Client: The target is the putative restriction endonuclease domain-containing protein from Anaerolineaceae bacterium 4572_78.

Target sequence: MMLWCRQLKNKELIMPSFNHSLIQARLINKLSRFEQYNVHSELTLSIDGKDYVPDIALYPKRQTDWFRDTIKMTEMPEMVIEVISPTQSINEIINKFEIYFESGIKSCWLVEPFPNIIVVCHSPKEKQSFSSGDVIDETLNIRFHLKDLFE

Starting minibinder sequence: NRALERIERVRRIIREGFIMLMDVASELQRVRRRRRRRSRRDEEEEEELERLYDRLERALEELRKELSRLWQEYAEEEFN

The two are predicted to dock like this:
């Protein structure tokens, strides 16, 4: 079985749309301006023997070992972002966030392209939603205007 | 502008409902992931949360449809 076919199969439940892909690209651009982080897309996380591929993951900025590459990370990022596509259920994403928090990830963002909502979660019970003005994540010291994503 | 006020009101309702849906999903996961042997009360609570989740999801879908209609009406008025 080809590795490319296996990777595509693992992503069959996530079907990005035109708007989803635009928002994800804008998020990566915006987050890359925070120099304390490295921004990753489609990075595989291995948690308790299972693979997860968040849309976006942020790690502390670090010296990259270009000689030794890691296929599946067992060191968790500080933050992950999931951009909701029309084919995903919220329950499935919340299941993943529970696992992410238990693994030590500090912040999980849920992005709903329509109607332009970001929910910043620091635990299953600590959530704040943003639909206008600035999105704010005080734990990671991230702040930018929502119009930069949705306009 | 009355059209924009209606649109923003529906967006607020969707946002609040979305948070409620996430909270229900979180509670559902907590009940499903209890480490101790699950009781009949745990099973009944799970079923109640599943029904609530389904009702909220359907209500949000209807609100999204209404928001789409309101945006289409607003866009048509702006171009005419």
């Amino acid at each position: 079985m080809m590795l490319w076919c296996r990777q595509l199969k693992n992503k069959e439940l996530i079907m990005p749309s035109f708007n989803h892909s635009l928002i994800q690209a804008r998020l990566i651009n915006k987050l890359s301006r925070f120099e304390q982080y490295n921004v990753h897309s489609e990075l595989t996380l291995s948690i308790d023997g299972k693979d997860y591929v968040p849309d976006i993951a942020l790690y502390p900025k670090r010296q990259t070992d270009w000689f030794r590459d890691t296929i599946k990370m067992t060191e968790m990022p500080e933050m992950v972002i999931e951009v909701i596509s029309p084919t995903q259920s919220i329950n499935e994403i919340i299941n993943k966030f529970e696992i992410y928090f238990e693994s030590g990830i500090k912040s999980c963002w849920l992005v709903e392209p329509f109607p332009n909502i970001i929910v910043v979660c620091h635990s299953p019970k600590e959530k704040q939603s943003f639909s206008s003005g600035d999105v704010i994540d005080e734990t990671l010291n991230i702040r930018f205007h929502l119009k930069d994503l949705f306009e | 502008n009355r059209a924009l006020e209606r649109i923003e009101r529906v967006r607020r309702i969707i946002r609040e409902g979305f948070i409620m849906l996430m909270d229900v999903a979180s509670e559902l996961q907590r009940v499903r992931r209890r480490r101790r042997r699950r009781s009949r009360r745990d099973e009944e609570e799970e079923e109640e949360l599943e029904r609530l989740y389904d009702r909220l999801e359907r209500a949000l879908e209807e609100l999204r449809k209404e928001l789409s209609r309101l945006w289409q009406e607003y866009a048509e008025e702006e171009f005419n």

Consultant: Every structure and change in binding discussed here is a computer prediction, not an experimental observation.

Client: The first step makes two replacements in the binder, Arg15→Tyr and Arg64→His. Arg15 lies against the target's Ile117 and Ser129 and hydrogen-bonds to Ser131, while Arg64 forms a salt bridge with its Glu112. What happens?

Consultant: The pair ranks lower, so the starting sequence remains the working design. The variant has no reliable placement on the target. A rigid tyrosine ring may fit poorly at 15, but the two effects cannot be separated.

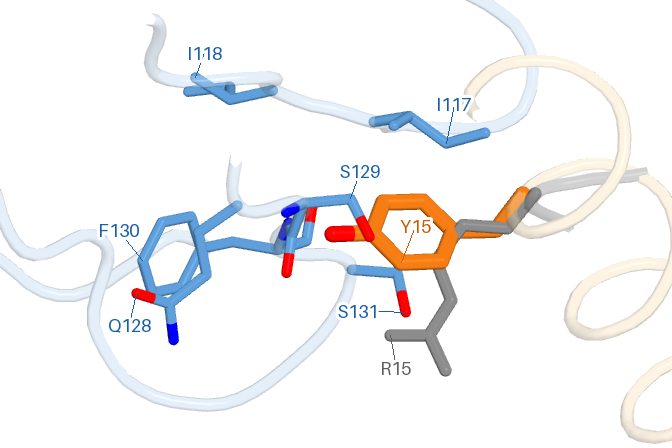
Arg15→Tyr overlaid on the earlier pose near Ile117, Ser129 and Ser131, with the old side chain gray, the new one orange and target residues blue. Dashes in these pictures mark polar contacts in a single prediction; the description keeps to bonds found in a majority of the models.

Client: What about Arg11→Tyr? This arginine, on the binder's first helix, hydrogen-bonds to the target backbone at Pro115 and Ser131.

Consultant: That is predicted to destabilize the complex severely and is dropped. No trustworthy pose emerges, though I suspect a bulky ring is hard to accommodate against these target loops.

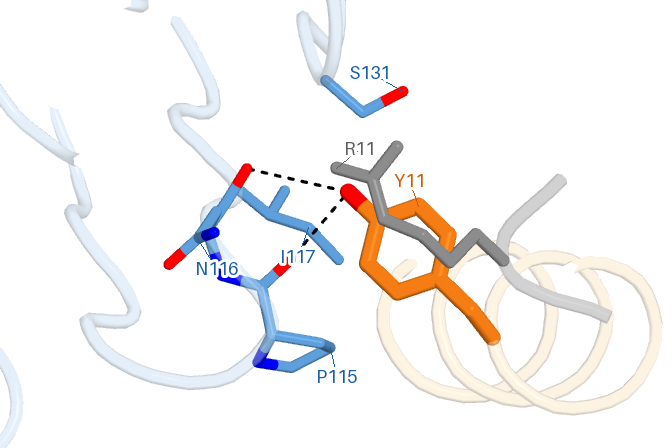
Arg11→Tyr beside the target's Pro115, Asn116, Ile117 and Ser131.

Client: And Leu21→Glu, where the leucine rests on the target's Ile90?

Consultant: It ranks far lower and is discarded. The binding arrangement becomes uncertain, plausibly because a carboxylate beside a hydrocarbon side chain gives up water without gaining a polar partner.

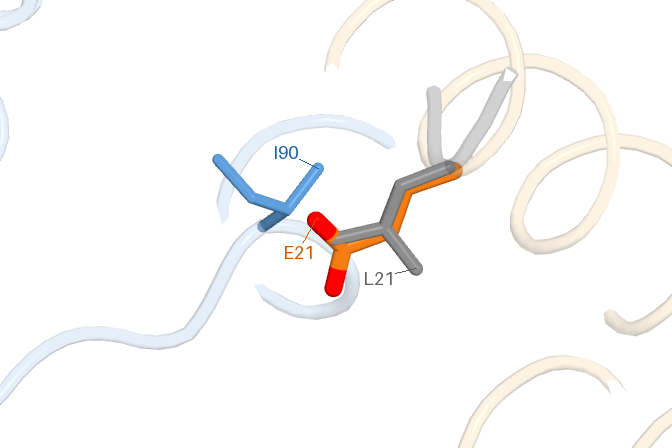
Leu21→Glu next to the target's Ile90.

Client: Next come Ile14→Gln, Arg33→Tyr, Tyr53→Asp and Arg64→Lys. On the target, Ile14 touches Pro115, Arg33 pairs with Glu102, Tyr53 lies against Asn91 and hydrogen-bonds to its backbone, and Arg64 pairs with Glu112.

Consultant: Together they are predicted to diminish binding sharply, and none is kept. There is no dependable structure to inspect. Making positions 14 and 53 more polar could cost packing, but no single replacement can be blamed.

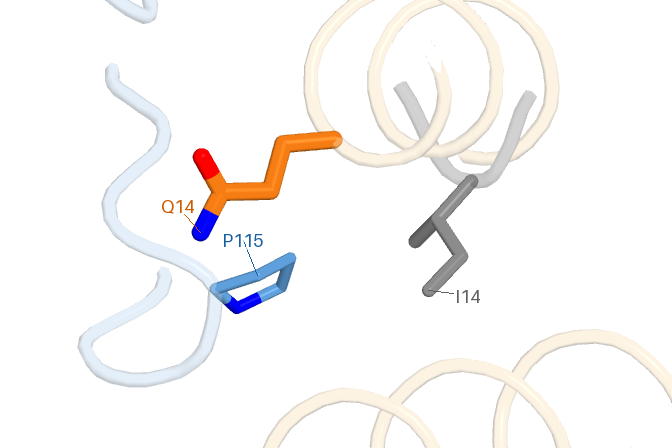
Ile14→Gln overlaid on the earlier pose beside the target's Pro115.

Client: How does Arg15→Ala fare? That removes the arginine contacting the target's Ile117, Ser129 and Ser131.

Consultant: It ranks higher and enters the working design. Alanine keeps only the Ile117 contact. The binder's Phe18 trades the target's Ile84, Leu110 and Val119 for Glu112, and its Arg64 now touches the target's Phe114. A small side chain may let the helix settle more comfortably against the target strand, outweighing the lost hydrogen bond.

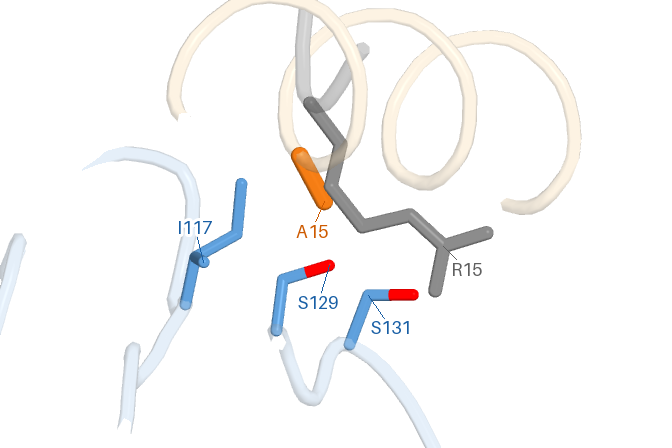
Arg15→Ala with the target's Ile117, Ser129 and Ser131.

Client: Then Ser26→Val? The serine only grazes the target's Ile94, Glu98, Pro124 and Lys127.

Consultant: This one is predicted to boost binding and is carried forward. Valine sits against the target's Ile94 and Pro124, so its branched, nonpolar side chain probably fills a space that serine leaves loose.

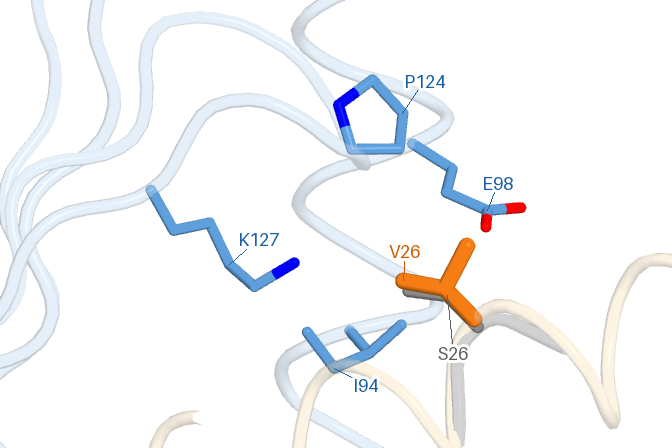
Ser26→Val among the target's Ile94, Glu98, Pro124 and Lys127.

Client: Another step combines Ala25→Ser, Arg30→Glu, Arg64→Leu and Ser68→Ala. Ala25 touches the target's Ile94, and Arg30 is near its similarly charged Lys125. Arg64 contacts the target's Glu112 and Phe114, and Ser68 just brushes that phenylalanine.

Consultant: The set is predicted to stabilize the complex, and all four join the working design. Ser25 still touches the target's Ile94 and adds a hydrogen bond to Asn91. Glu30 forms a salt bridge with the target's Lys125, Leu64 lies on its Phe114 and Pro115, and Ala68 remains peripheral. The binder's Met22 also reaches the target's Ile90, while the salt bridges to Glu102 and Glu112 disappear. Turning repulsion into attraction and covering a nonpolar loop are both plausible gains, but the credit belongs to the group.

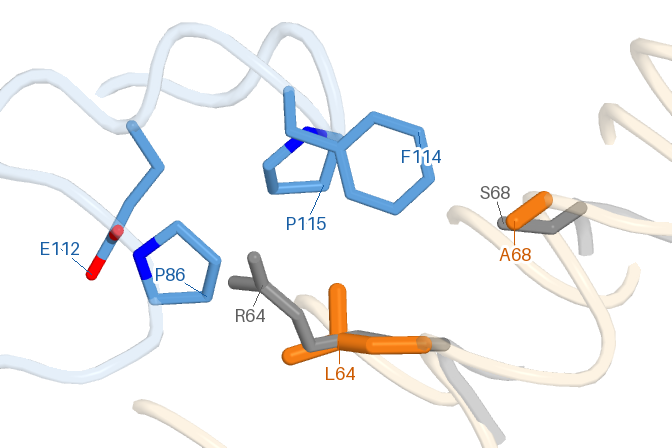
Arg64→Leu and Ser68→Ala near the target's Glu112, Phe114 and Pro115.

Client: What of Phe18→Thr with Gln29→Asn? In the working design, Phe18 rests against the target's Ile90, Glu112 and Pro115, and Gln29 against its Glu98.

Consultant: The variant ranks higher, so both are retained. Thr18 makes only glancing contacts, and the binder's Tyr53 loses touch with the target's Ile90. Asn29, however, hydrogen-bonds to the target's Asn95 and Glu98. The shorter amide may suit that polar helix face, and removing the ring may ease crowding, though neither effect is isolated.

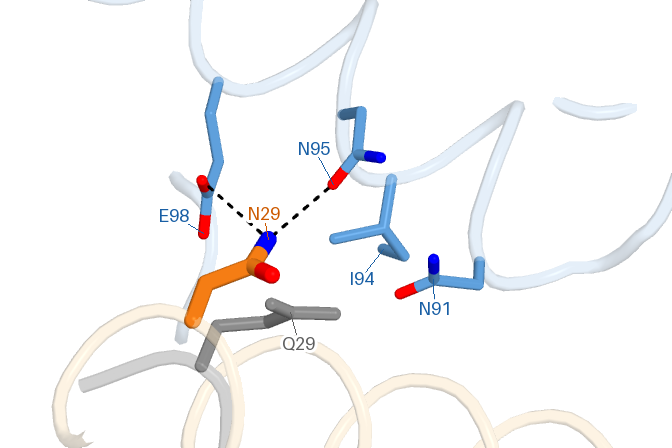
Gln29→Asn facing the target's Asn91, Ile94, Asn95 and Glu98.

Client: Consider Arg11→His, Ile19→Phe, Lys65→Glu and Ala68→Ile. Arg11 now hydrogen-bonds to the target backbone at Pro115, Asn116 and Ser131, and Ile19 spans its Val119, Lys127, Gln128 and Ser129. Lys65 has no steady partner, and Ala68 skims the target's Phe114.

Consultant: Predicted binding is greatly diminished, and the working design stays. His11 keeps only the hydrogen bond to the target's Pro115, although it lies against Ile117 and Ser131. Phe19 loses the target's Val119 and Ser129, Glu65 stays free, and Ile68 meets its Phe114. New hydrogen bonds from the binder's Thr18 and Tyr53 do not rescue the set. Rings may fit badly at 11 or 19, but the cause is unresolved.

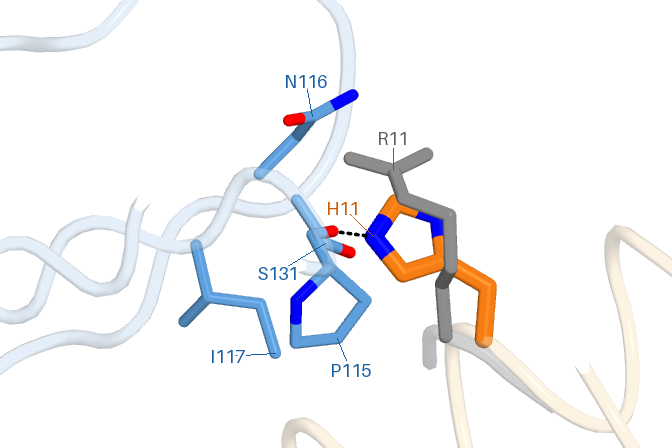
Arg11→His beside the target's Pro115, Asn116, Ile117 and Ser131.

Client: Does Glu62→Asp matter? That glutamate, on the binder's second helix, makes no lasting target contact.

Consultant: It ranks about level and is not adopted. Aspartate keeps the charge and is likewise out of contact, so the interface probably feels little difference.

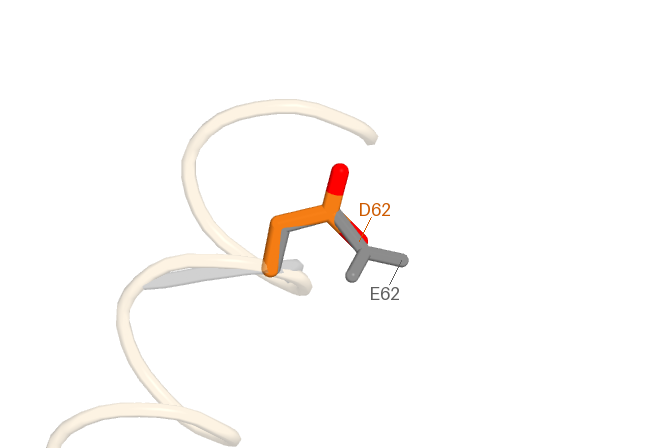
Glu62→Asp, with no target residue close enough to show.

Client: And Ile14→Leu, where the isoleucine leans on the target's Pro115?

Consultant: Predicted binding is essentially unchanged, so isoleucine stays. Leucine covers the same proline, and a hydrogen bond appears between the binder's Thr18 and the target's Glu112 without evident benefit. Either hydrocarbon shape seems adequate.

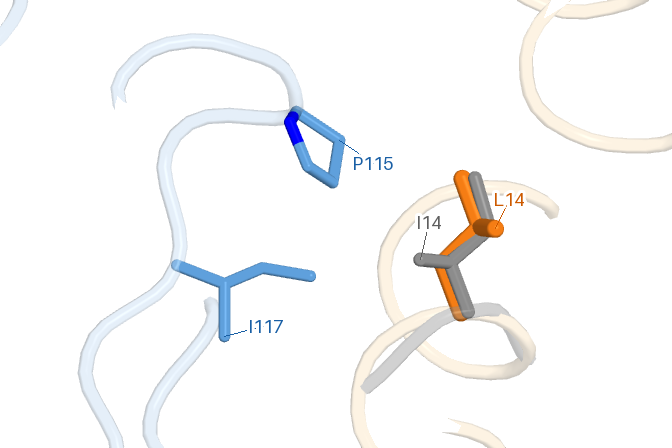
Ile14→Leu near the target's Pro115 and Ile117.

Client: Now take Glu16→Ser, Met22→Gln, Leu60→His and Leu67→Ala. Glu16 grazes the target's Ser129, and Leu60 has no regular contact. Met22 nestles among the target's Ile90, Ile94, Leu110, Val119 and Lys127, while Leu67 covers its Phe114 and Pro115.

Consultant: These are predicted to destabilize the complex strongly and are set aside. Of those target partners, Gln22 keeps only Ile94 and Lys127, and Ala67 only Phe114. Ser16 has none, and His60 brushes the target's Ile90 and Glu112. The binder's Ile19 and Val26 also lose some contact, although Thr18 gains some. A polar amide in the hydrophobic patch is my main suspect, but thinner packing at 67 and the other replacements may contribute.

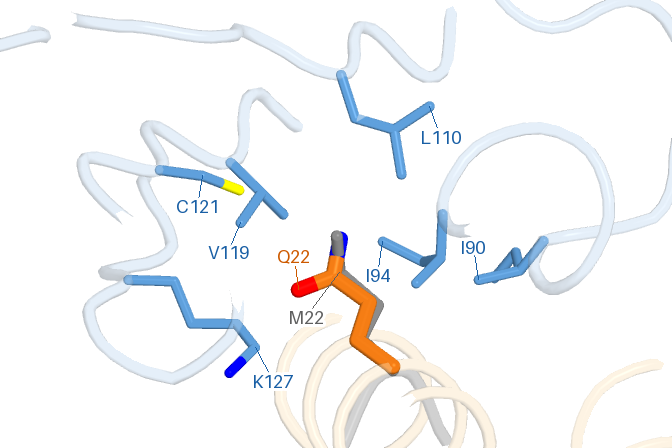
Met22→Gln among the target's Ile90, Ile94, Leu110, Val119 and Lys127.

Client: What does Leu21→Ala do to the leucine's contact with the target's Ile90?

Consultant: The variant ranks much the same, and leucine is retained. Alanine still touches that isoleucine. This suggests that glutamate's trouble here comes from its charge or polarity, since leucine's bulk appears dispensable.

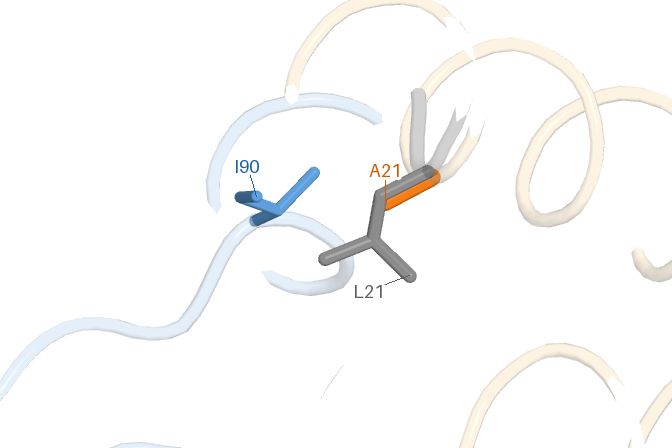
Leu21→Ala next to the target's Ile90.

Client: How about Lys65→Arg, at a binder position with no steady target partner?

Consultant: It is predicted neither to boost nor to diminish binding appreciably, so it is left out. Arginine finds no lasting partner either, and the charge is conserved.

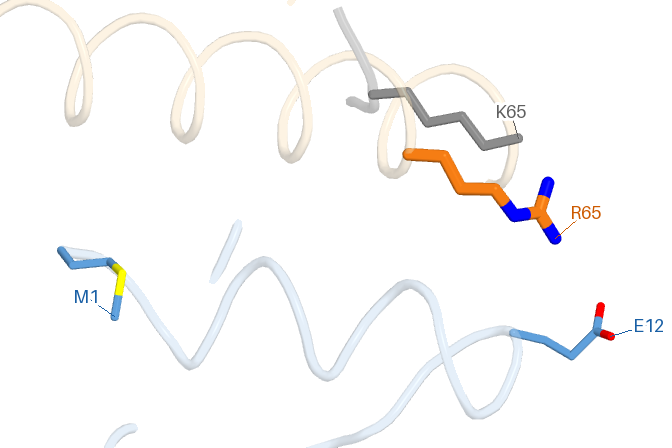
Lys65→Arg with the target's Met1 and Glu12.

Client: And Ser25→Met? The serine hydrogen-bonds to the target's Asn91 and touches its Ile94.

Consultant: The predicted stability of the complex hardly moves, and serine stays. Methionine lies against both residues but gives up the hydrogen bond, and the binder's Met22 loses the target's Ile90. Added packing may roughly offset those losses.

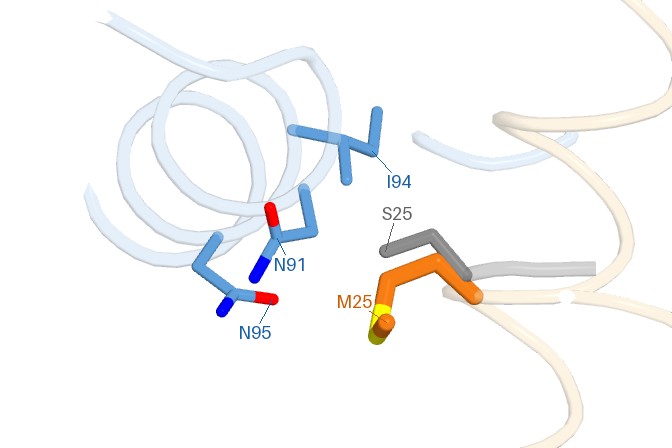
Ser25→Met by the target's Asn91, Ile94 and Asn95.

Client: Glu43→Arg reverses a charge on the binder's second helix, where glutamate has no steady contact with the target. Any effect?

Consultant: The two versions rank about equally, so glutamate is kept. Arginine does not engage the target either, and the site is probably too remote for its charge to count.

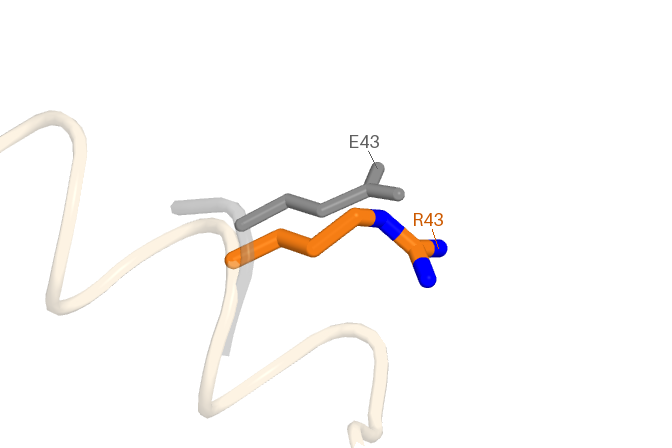
Glu43→Arg, with no target residue within drawing range.

Client: What if Glu62→Gln neutralizes that other unpartnered glutamate?

Consultant: Predicted binding holds steady, as does the working design. Glutamine also stays clear of the target. Taken with aspartate, it suggests that neither the exact length nor the charge matters much here.

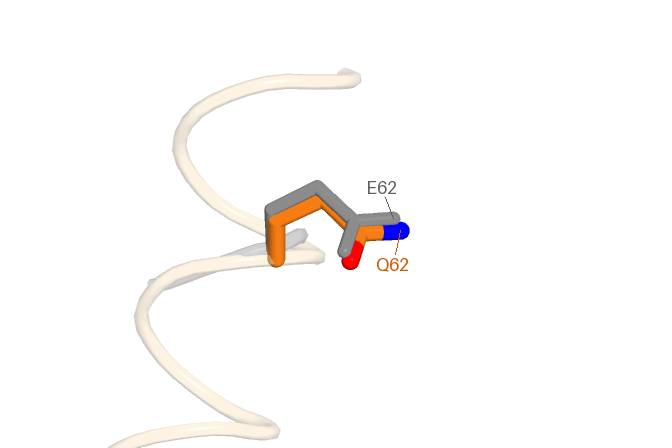
Glu62→Gln, with no target residue nearby to display.

Client: Then Arg11→Ser, replacing the arginine that hydrogen-bonds to the target backbone at Pro115, Asn116 and Ser131?

Consultant: It ranks about the same, and arginine remains. Serine only skims the target's Pro115, Ile117 and Ser131, while the binder's Ala68 comes into contact with the target's Phe114. Those hydrogen bonds thus appear dispensable, and tyrosine's penalty more likely reflects its bulk or shape.

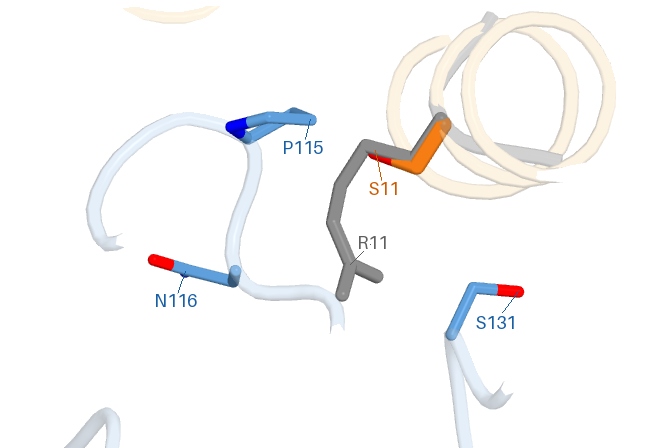
Arg11→Ser beside the target's Pro115, Asn116 and Ser131.

Client: Which design is best overall?

Consultant: The one carrying Arg15→Ala, Phe18→Thr, Ala25→Ser, Ser26→Val, Gln29→Asn, Arg30→Glu, Arg64→Leu and Ser68→Ala. It ranks far higher than the start, and its interface is predicted with confidence.

Final sequence: NRALERIERVRRIIAEGTIMLMDVSVELNEVRRRRRRRSRRDEEEEEELERLYDRLERALEELLKELARLWQEYAEEEFN

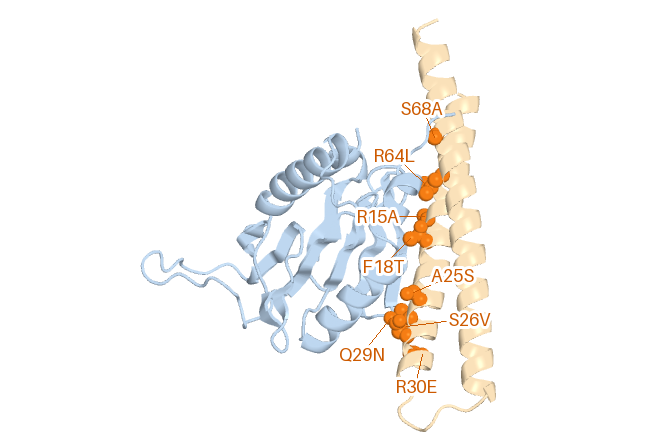
The whole final complex, with the target pale blue, the binder pale orange and side chains that differ from the start as orange spheres.

Client: So what does this target want from a binder?

Consultant: The predictions favor a nonpolar center on the binder's first helix. Met22 fills the patch around the target's Ile90, Ile94, Leu110 and Val119, with Ile19 and Val26 alongside. The best-isolated gains are valine at 26 and a small alanine at 15, facing the target's Ile117. The target's Phe114 and Pro115 loop takes aliphatic cover from Leu64 and Leu67, with isoleucine or leucine at 14 against the proline.

Around that center, the favored design offers polar partners: Asp23 for the target's Lys127, Glu30 for its Lys125, Asn29 for its Asn95 and Glu98, Arg33 for that same glutamate, and Tyr53 for its Asn91 backbone. Their individual worth is not established, nor is that of the smaller threonine at 18. Position 25 accepts serine or methionine, 11 accepts arginine or serine, and the noncontacting 43, 62 and 65 tolerate the single replacements tried.

The predictions argue most clearly against tyrosine at 11 and glutamate at 21, where leucine or alanine serves. More tentatively, because these appear only in combinations, they disfavor rings at 15 and 19, polar side chains at 14 and 22, aspartate at 53 and trimming Leu67.